Side-chain preferences of a minibinder against a bacterial histidine kinase

An arginine stands out at this site on a histidine kinase from Pseudomonadota, rising from a helix beside a hydrophobic patch and hydrogen bonding to the backbone of an 87-residue minibinder. All structures and binding effects described here are computed, not measured, and may be mistaken.

The target sequence is MADAVNAKLDERAEEAKREKQKEKELHQEFLKRELAPDLAERISKLVRIAAARGESELLVFTFPSKFCSDGGRTINIGDPNWPNSLQGQAKRGYDFFVAELKPLGFRLTAQILDFPGGFPGDVGFRLKW

The starting binder is MEKEEFVEEMEEILEKIEEKGGKYGAYIKILRAVLGDEDLYELFKDNEEVREIIKEMKESEDDDDLDELLRRLVNLFFKLFFFPPKR

Backbone model:
């Protein structure tokens, strides 16, 4: 009986270790992956489709809040310095917005989309026009 | 599966989620835009993980499972859309 309980606990520990390793690998990919070279064209297409439907904003990117340097805190409280917390793919996407979209009059906001278990979930970037 | 049949199945799933008033309304708008544009659709449909998620959504009986599957689907789309794998 004690051996079966110990075996179950060991299995749980190995599963938790494997899951943590996968999350670390996803985070490393998030830091390394480069933007699509035709992103401006792709974004333009999404904006045209949304505008044709009468929309004036569109969710254009999501990522886990834990991938921000502050765990999503500045985004969550609406701190205007929130771009400084961005890393990897989120930083590259934000820099693209600043370089290519902001001069055209677009606005970008960031928001925590949900709070699973009471903790910040994914961040969403919304492009507004 | 033919594009028209795939699109019809996806629209039924998205309408079901929209009717229950899920918090992922913005995700529904994105996916509908993808389904309505041939180039965006091809980028999205060719991914095997996309097909698996859609299969799970069709089989789901739980509203919370559908919301999680929708989140996974949209995150995968943004990954493919912004950061495609290299050839």
């Amino acid at each position: 009986m004690a051996d079966a309980v110990n075996a179950k606990l060991d299995e749980r520990a190995e599963e938790a270790k494997r899951e943590k390793q996968k999350e670390k690998e996803l985070h490393q990919e998030f830091l390394k992956r480069e933007l699509a070279p035709d992103l401006a064209e792709r974004i333009s297409k999404l904006v045209r489709i949304a505008a044709a439907r009468g929309e004036s904003e569109l969710l254009v990117f999501t990522f886990p809040s834990k991938f921000c340097s502050d765990g999503g805190r500045t985004i969550n409280i609406g701190d205007p310095n929130w771009p400084n917390s961005l890393q990897g793919q989120a930083k590259r996407g934000y820099d693209f917005f600043v370089a290519e979209l902001k001069p055209l009059g677009f606005r970008l906001t960031a928001q925590i989309l949900d709070f699973p278990g009471g903790f910040p979930g994914d961040v969403g970037f919304r492009l507004k026009w | 599966m033919e594009k028209e049949e795939f699109v019809e199945e996806m629209e039924e799933i998205l309408e079901k989620i929209e009717e229950k008033g899920g918090k992922y309304g913005a995700y529904i708008k994105i996916l509908r835009a993808v389904l309505g544009d041939e180039d965006l659709y091809e980028l999205f449909k060719d991914n095997e993980e996309v097909r698996e998620i859609i299969k799970e959504m069709k089989e789901s009986e739980d509203d919370d499972d559908l919301d999680e599957l929708l989140r996974r689907l949209v995150n995968l789309f943004f990954k493919l859309f912004f950061f495609p794998p290299k050839r």

That arginine is the target's Arg42. The patch joins its helical Leu39, Ile43, Leu46 and Ile49 to a strand running from Leu58 through Thr62. The binder covers this surface mainly with helices 2 and 5, and its tail follows the target loop that begins at Arg33. Each variant is compared with its parent, the best design so far.

The model estimates that K79F does not change binding. The binder's Lys79, in helix 5, lies near the like charge of target Arg33, whereas phenylalanine packs against target Phe30 and Gln89. Binder Leu43 also reaches target Arg42, but binder Ile30 leaves target Leu58 and binder Arg71 loses its salt bridge to target Asp122. Gains and losses may cancel, and the parent stays.

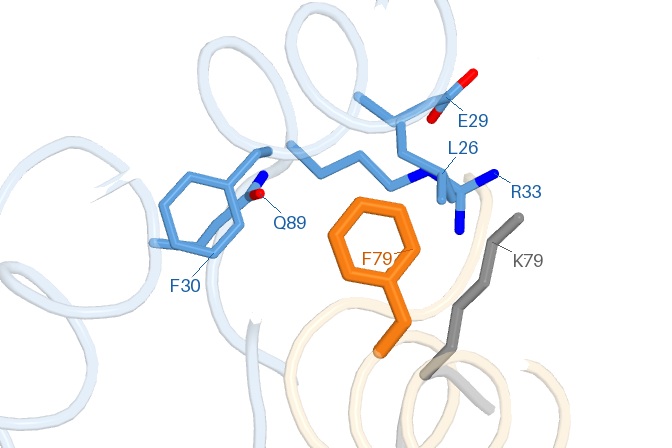
K79F, with the old side chain in gray, the new one in orange and target residues, including Phe30, Arg33 and Gln89, in blue. Dashes in these pictures mark polar contacts in a single prediction; the description keeps to bonds found in a majority of the models.

Swapped into the parent, L80W is not predicted to alter binding. This helix 5 position hydrogen bonds to target Arg42 through its backbone, which tryptophan does just as leucine did. The larger ring finds no partner and is not kept.

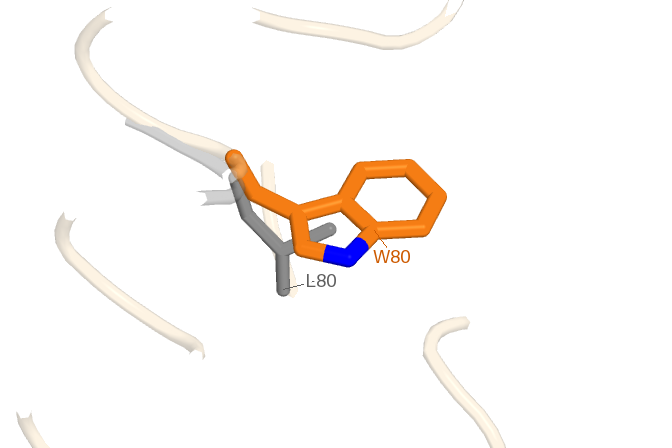
L80W, with no target residue close enough to be drawn.

For the binder carrying Y27E+P85F, computed association is on par with the parent. In helix 2, Tyr27 rests on target Leu59, Thr62 and Leu113, of which glutamate retains only Leu59. In the tail, Pro85 merely grazes target Arg33, while phenylalanine packs on target Pro37, and binder Lys86 now meets Arg33. The tail may compensate for the lost ring, but the effects cannot be separated, and neither substitution is retained.

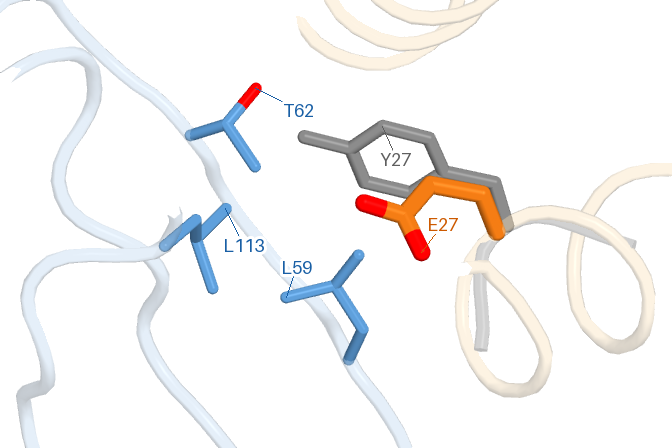
Y27E beside target Leu59, Thr62 and Leu113.

The R32A variant is predicted to be as good a binder as the parent. Arginine and alanine at this helix 2 position both only brush target Arg53, so there is probably little to lose. A new salt bridge from binder Lys79 to target Glu29 brings no evident benefit, and Arg32 remains.

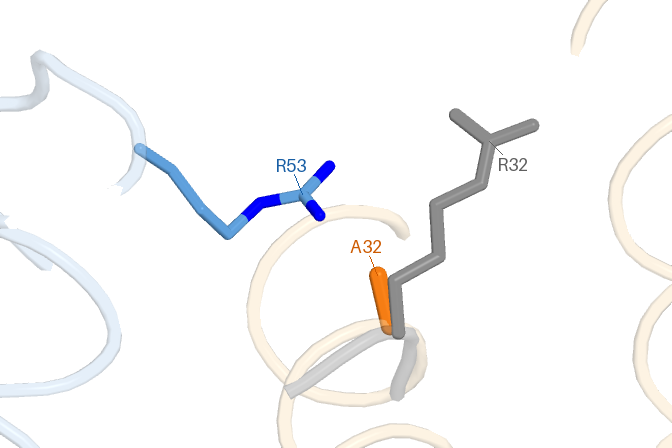
R32A beside target Arg53.

The model estimates that Y27D+R71I diminishes binding, and the pair is discarded. It removes both the ring lying on target Leu59, Thr62 and Leu113 and the helix 5 arginine that pairs with target Asp122. No reliable pose emerges, so the new contacts are unknown. K79F lost the same salt bridge without net cost, which casts suspicion on position 27 but does not isolate it.

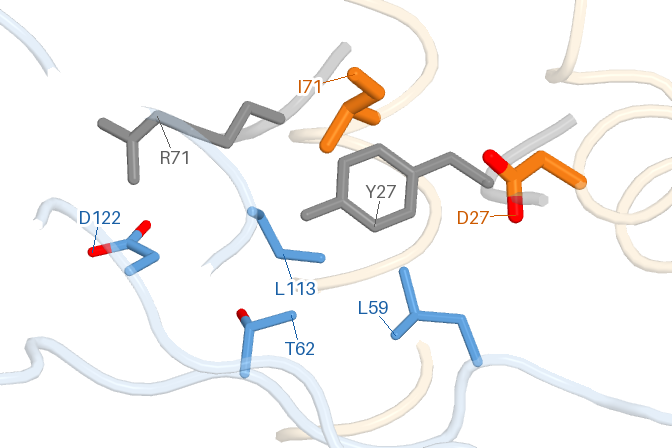
Y27D+R71I with target Leu59, Thr62, Leu113 and Asp122.

Introducing F78M leaves predicted binding about where it was. From helix 5, the binder's Phe78 spans target Leu59, Val60, Phe61 and Thr62. Methionine, still hydrophobic but more flexible, touches only Phe61, while binder Lys79 pairs with target Glu29. The broad aromatic contact thus appears dispensable, although the parent keeps it.

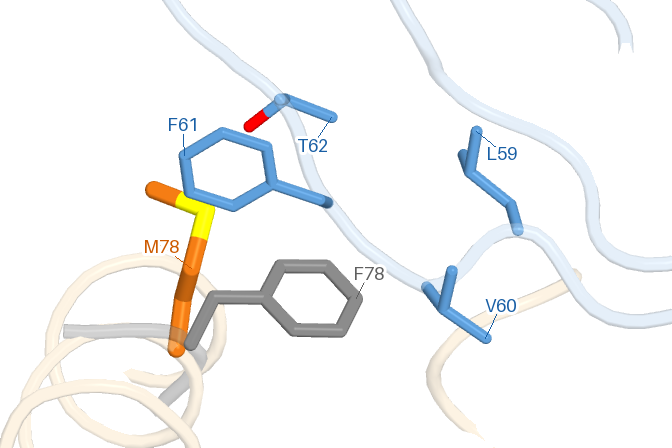
F78M against the target strand from Leu59 to Thr62.

With F78D, modelled association is likewise comparable to the parent's. Aspartate keeps the contact with target Phe61 and hydrogen bonds to the backbone and side chain of target Thr62. These bonds plausibly make up for the missing ring and for lost packing of binder Tyr27 on target Leu113 and binder Ile30 on target Leu58. The substitution is not adopted.

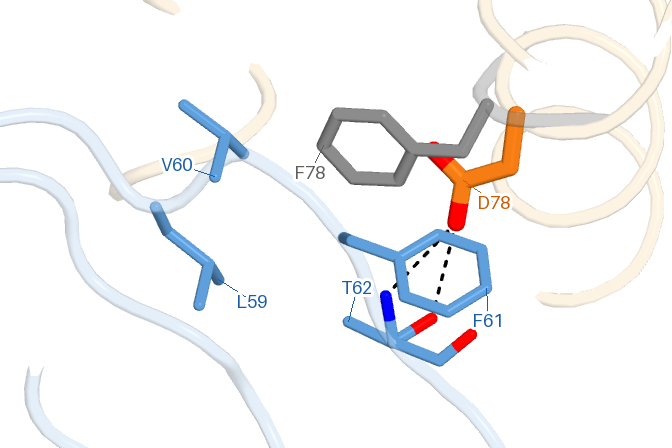
F78D with target Leu59, Val60, Phe61 and Thr62.

The I30Q variant is expected to bind about as well as the parent. In helix 2, Ile30 touches target Leu46 and Leu58, and the polar glutamine holds only Leu58. Binder Ala26, Tyr27 and Lys29 lose packing on target Leu59, Leu113 and Glu55, respectively, while binder Lys79 gains the bridge to target Glu29. The contacts do not readily explain why this costs so little. Ile30 stays.

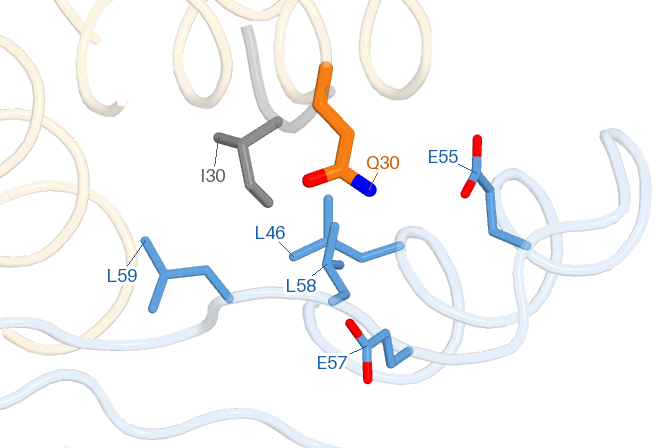
I30Q near target Leu46, Glu55 and Leu58.

According to the model, F78R weakens binding. The packing of Phe78 along target Leu59 to Thr62 gives way to a complex that cannot be placed with confidence. Because methionine and aspartate are tolerated, neither ring loss nor charge alone accounts for this. A long, positive side chain may simply be hard to accommodate against the strand, and it is rejected.

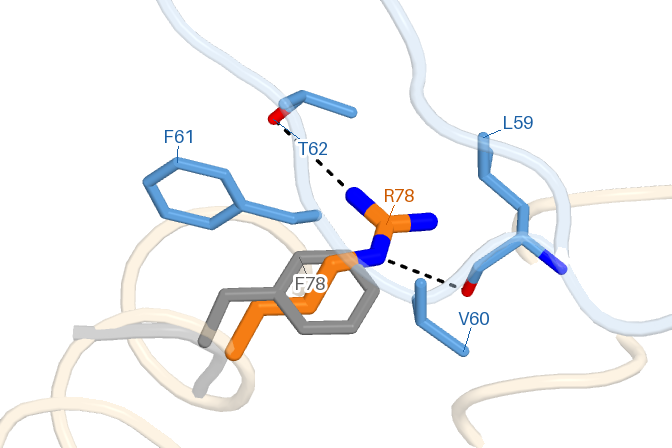
F78R facing target Leu59, Val60, Phe61 and Thr62.

Placed in the parent, D37E has no appreciable predicted effect. The binder's loop residue Asp37 forms a salt bridge with target Lys45 and packs on target Ile49, and the longer glutamate preserves only the packing. Binder Asp39 also pairs with Lys45, which may cushion the loss. The parent is unchanged.

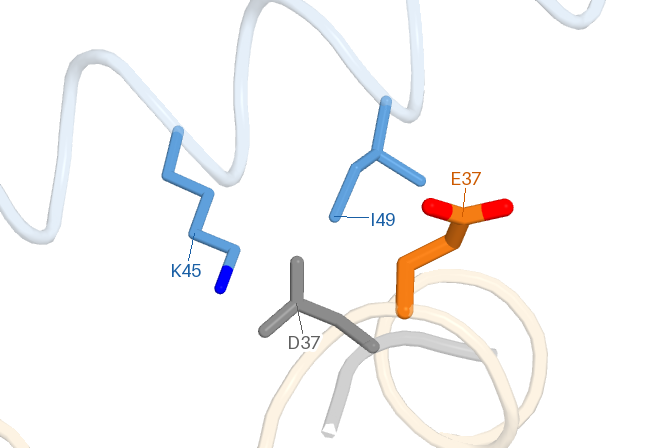
D37E with target Lys45 and Ile49.

For the binder carrying F81V, predicted association is favored over the parent. Phe81, in helix 5, packs on target Leu39, Arg42, Ile43 and Leu46. Valine touches only Arg42 and keeps the backbone hydrogen bond to it. Elsewhere, binder Arg32, Ala33 and Leu40 gain packing on target Arg53, Leu46 and Arg42, respectively. The smaller side chain may let the neighboring helices settle closer to the target. This variant becomes the parent.

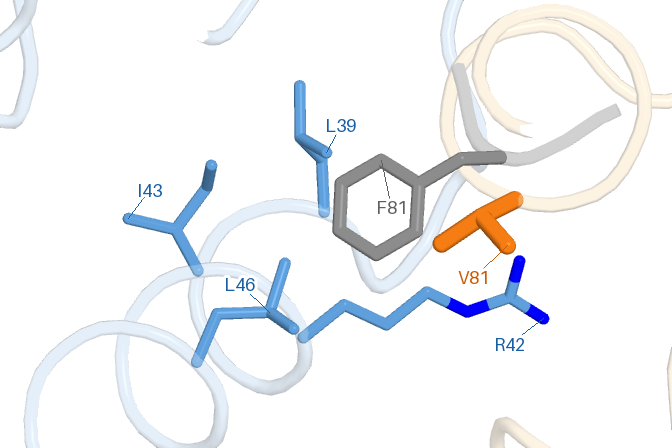
F81V beside target Leu39, Arg42, Ile43 and Leu46.

The K29Y variant is predicted to be a far worse binder than this parent. Lys29, in helix 2, lies against target Glu55 and forms a salt bridge with it, while the neutral tyrosine only skims target Ala50, Arg53 and Leu58. Binder Ala26, Tyr27 and Ile30 lose hold of target Leu59, Leu113 and Leu46, although binder Leu43 gains target Arg42. I30Q tolerated similar packing losses with the bridge intact, suggesting that the charge pair matters. Lys29 is retained.

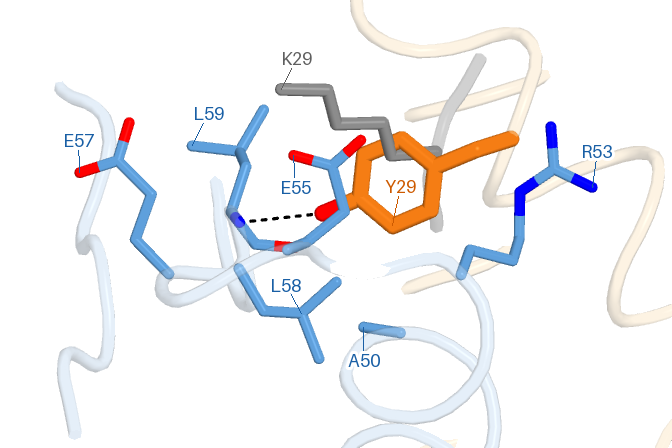
K29Y with target Ala50, Arg53, Glu55 and Leu58.

The model estimates that P84K boosts binding. In the binder's tail, Pro84 simply packs on target Ala36. Lysine packs on target Glu34 and Pro37, and its backbone hydrogen bonds to target Arg33 and the main chain of Glu34. Binder Lys79 gains a backbone bond to Arg33 and binder Lys86 meets target Glu29, while binder Ala33 leaves target Leu46. Replacing proline frees a backbone NH and relaxes the chain, which may matter more than the added charge. P84K joins F81V in the parent.

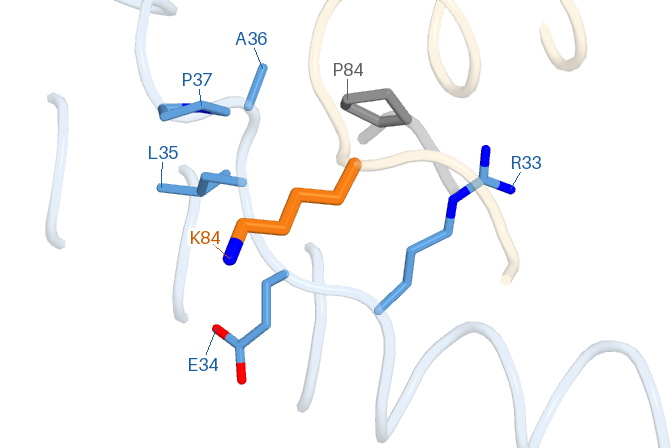
P84K along the target loop from Arg33 to Pro37.

Swapped into that parent, G36E+E38K strengthens predicted binding. Gly36, at the end of helix 2, scarcely reaches target Ile49, whereas glutamate packs on target Ile49 and Arg53 and forms a salt bridge with the latter. Position 38, in helix 3, has no persistent target contact before or after, and binder Leu43 gains packing on target Arg42. Glu36 offers the more direct explanation, but neither substitution is tested alone. Both are carried forward.

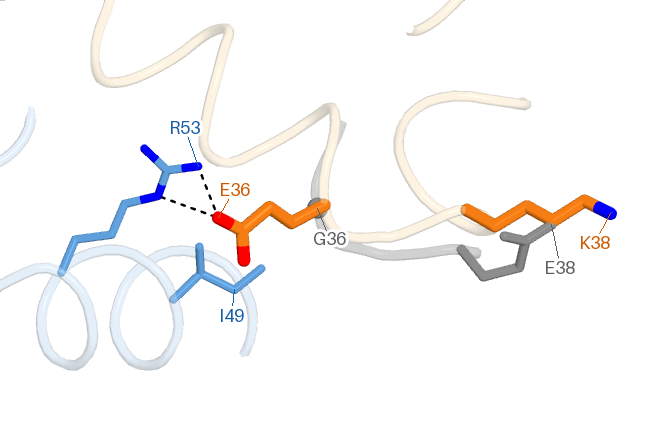
G36E+E38K with target Ile49 and Arg53.

With I13V, computed association matches that of the parent. Neither isoleucine nor valine at this helix 1 position makes lasting contact with the target, so removing a methyl group presumably goes unnoticed at the interface. Ile13 is kept.

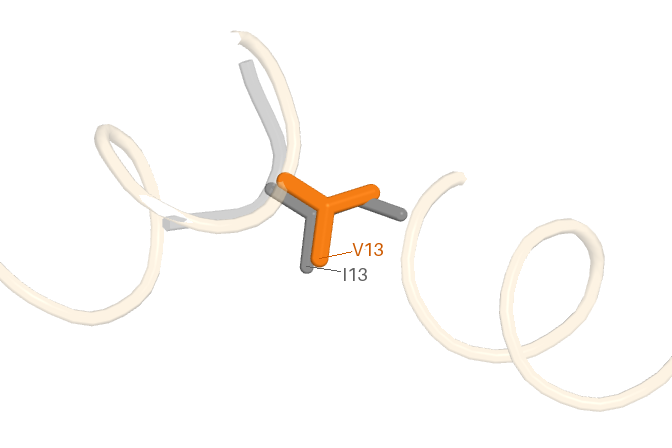
I13V, with no target residue near enough to be shown.

The L40F variant is expected to bind less well than the parent. Both residues pack from helix 3 on target Arg42, Lys45 and Leu46. With phenylalanine, binder Asp37 and Leu43 lose packing on target Lys45 and Arg42, while binder Arg71, Lys79 and Val81 gain contacts with target Asp122, Glu29 and Arg42. This exchange does not clearly explain the decline, though the ring may crowd a space that suits leucine. Leu40 stays.

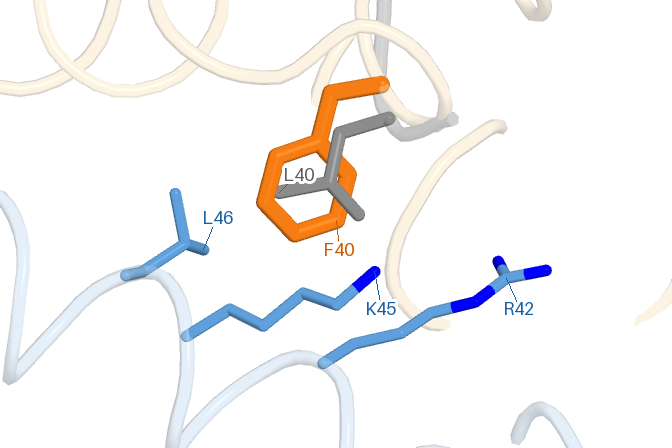
L40F against target Arg42, Lys45 and Leu46.

The model estimates that Y27D alone greatly diminishes binding, and it is not kept. In this parent Tyr27 packs on target Leu59 and Leu113, whereas aspartate makes only glancing contact with Leu59. A short carboxylate is probably poor cover for these leucines. The longer glutamate still packed on Leu59, which may explain its tolerance, although it came with P85F and in an earlier parent.

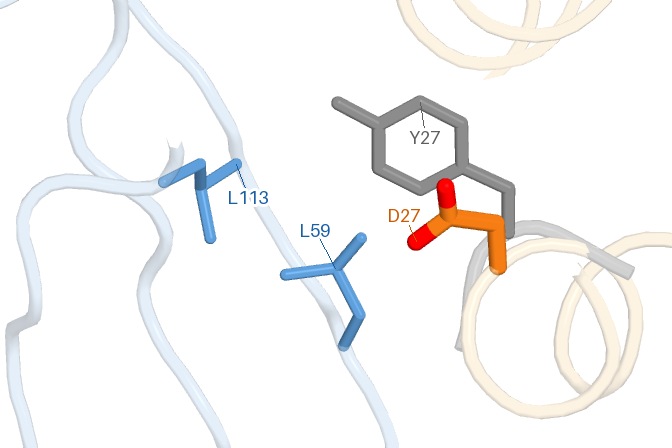
Y27D beside target Leu59 and Leu113.

The best design overall carries G36E+E38K+F81V+P84K. It is predicted to bind far better than the starting binder, and its interface is modelled with confidence.

Its sequence is MEKEEFVEEMEEILEKIEEKGGKYGAYIKILRAVLEDKDLYELFKDNEEVREIIKEMKESEDDDDLDELLRRLVNLFFKLVFFKPKR

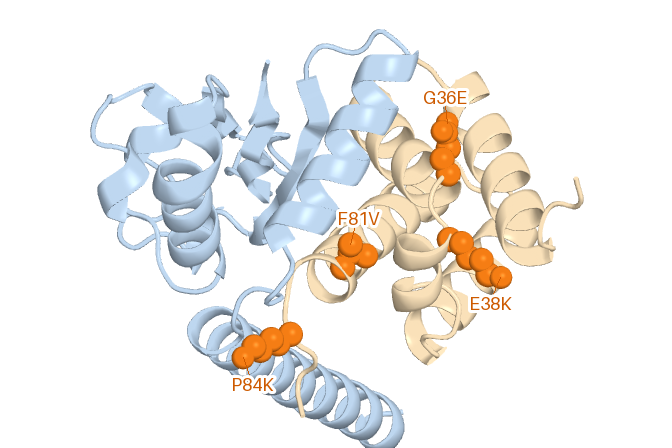
The final complex, with the target in pale blue, the binder in pale orange and side chains that differ from the start as orange spheres.

Against this target, the predictions favor hydrophobic cover of suitable size. At binder position 27, tyrosine covers target Leu59 and Leu113. Near target Arg42, leucine is preferred at binder position 40 and valine at 81, in both cases over phenylalanine. Binder Phe82 lies on target Leu39, Ile43, Leu46 and Val60, and binder Phe83 on the target's Arg33 loop and Phe61, though neither was varied. Binder position 78 accepts phenylalanine, methionine or a hydrogen-bonding aspartate, and position 30 accepts isoleucine or glutamine.

Around this core, the predictions favor complementary charges and an available backbone. Binder Lys29 pairs with target Glu55, binder Asp37 and Asp39 face target Lys45, and binder Glu36, supported only together with Lys38, pairs with target Arg53. Lysine in place of proline at binder position 84 appears to let the tail hydrogen bond along target Arg33 and Glu34. The binder substitutions to avoid, on the same computed evidence, are aspartate at 27 and tyrosine at 29 above all, followed by phenylalanine at 40 and arginine at 78.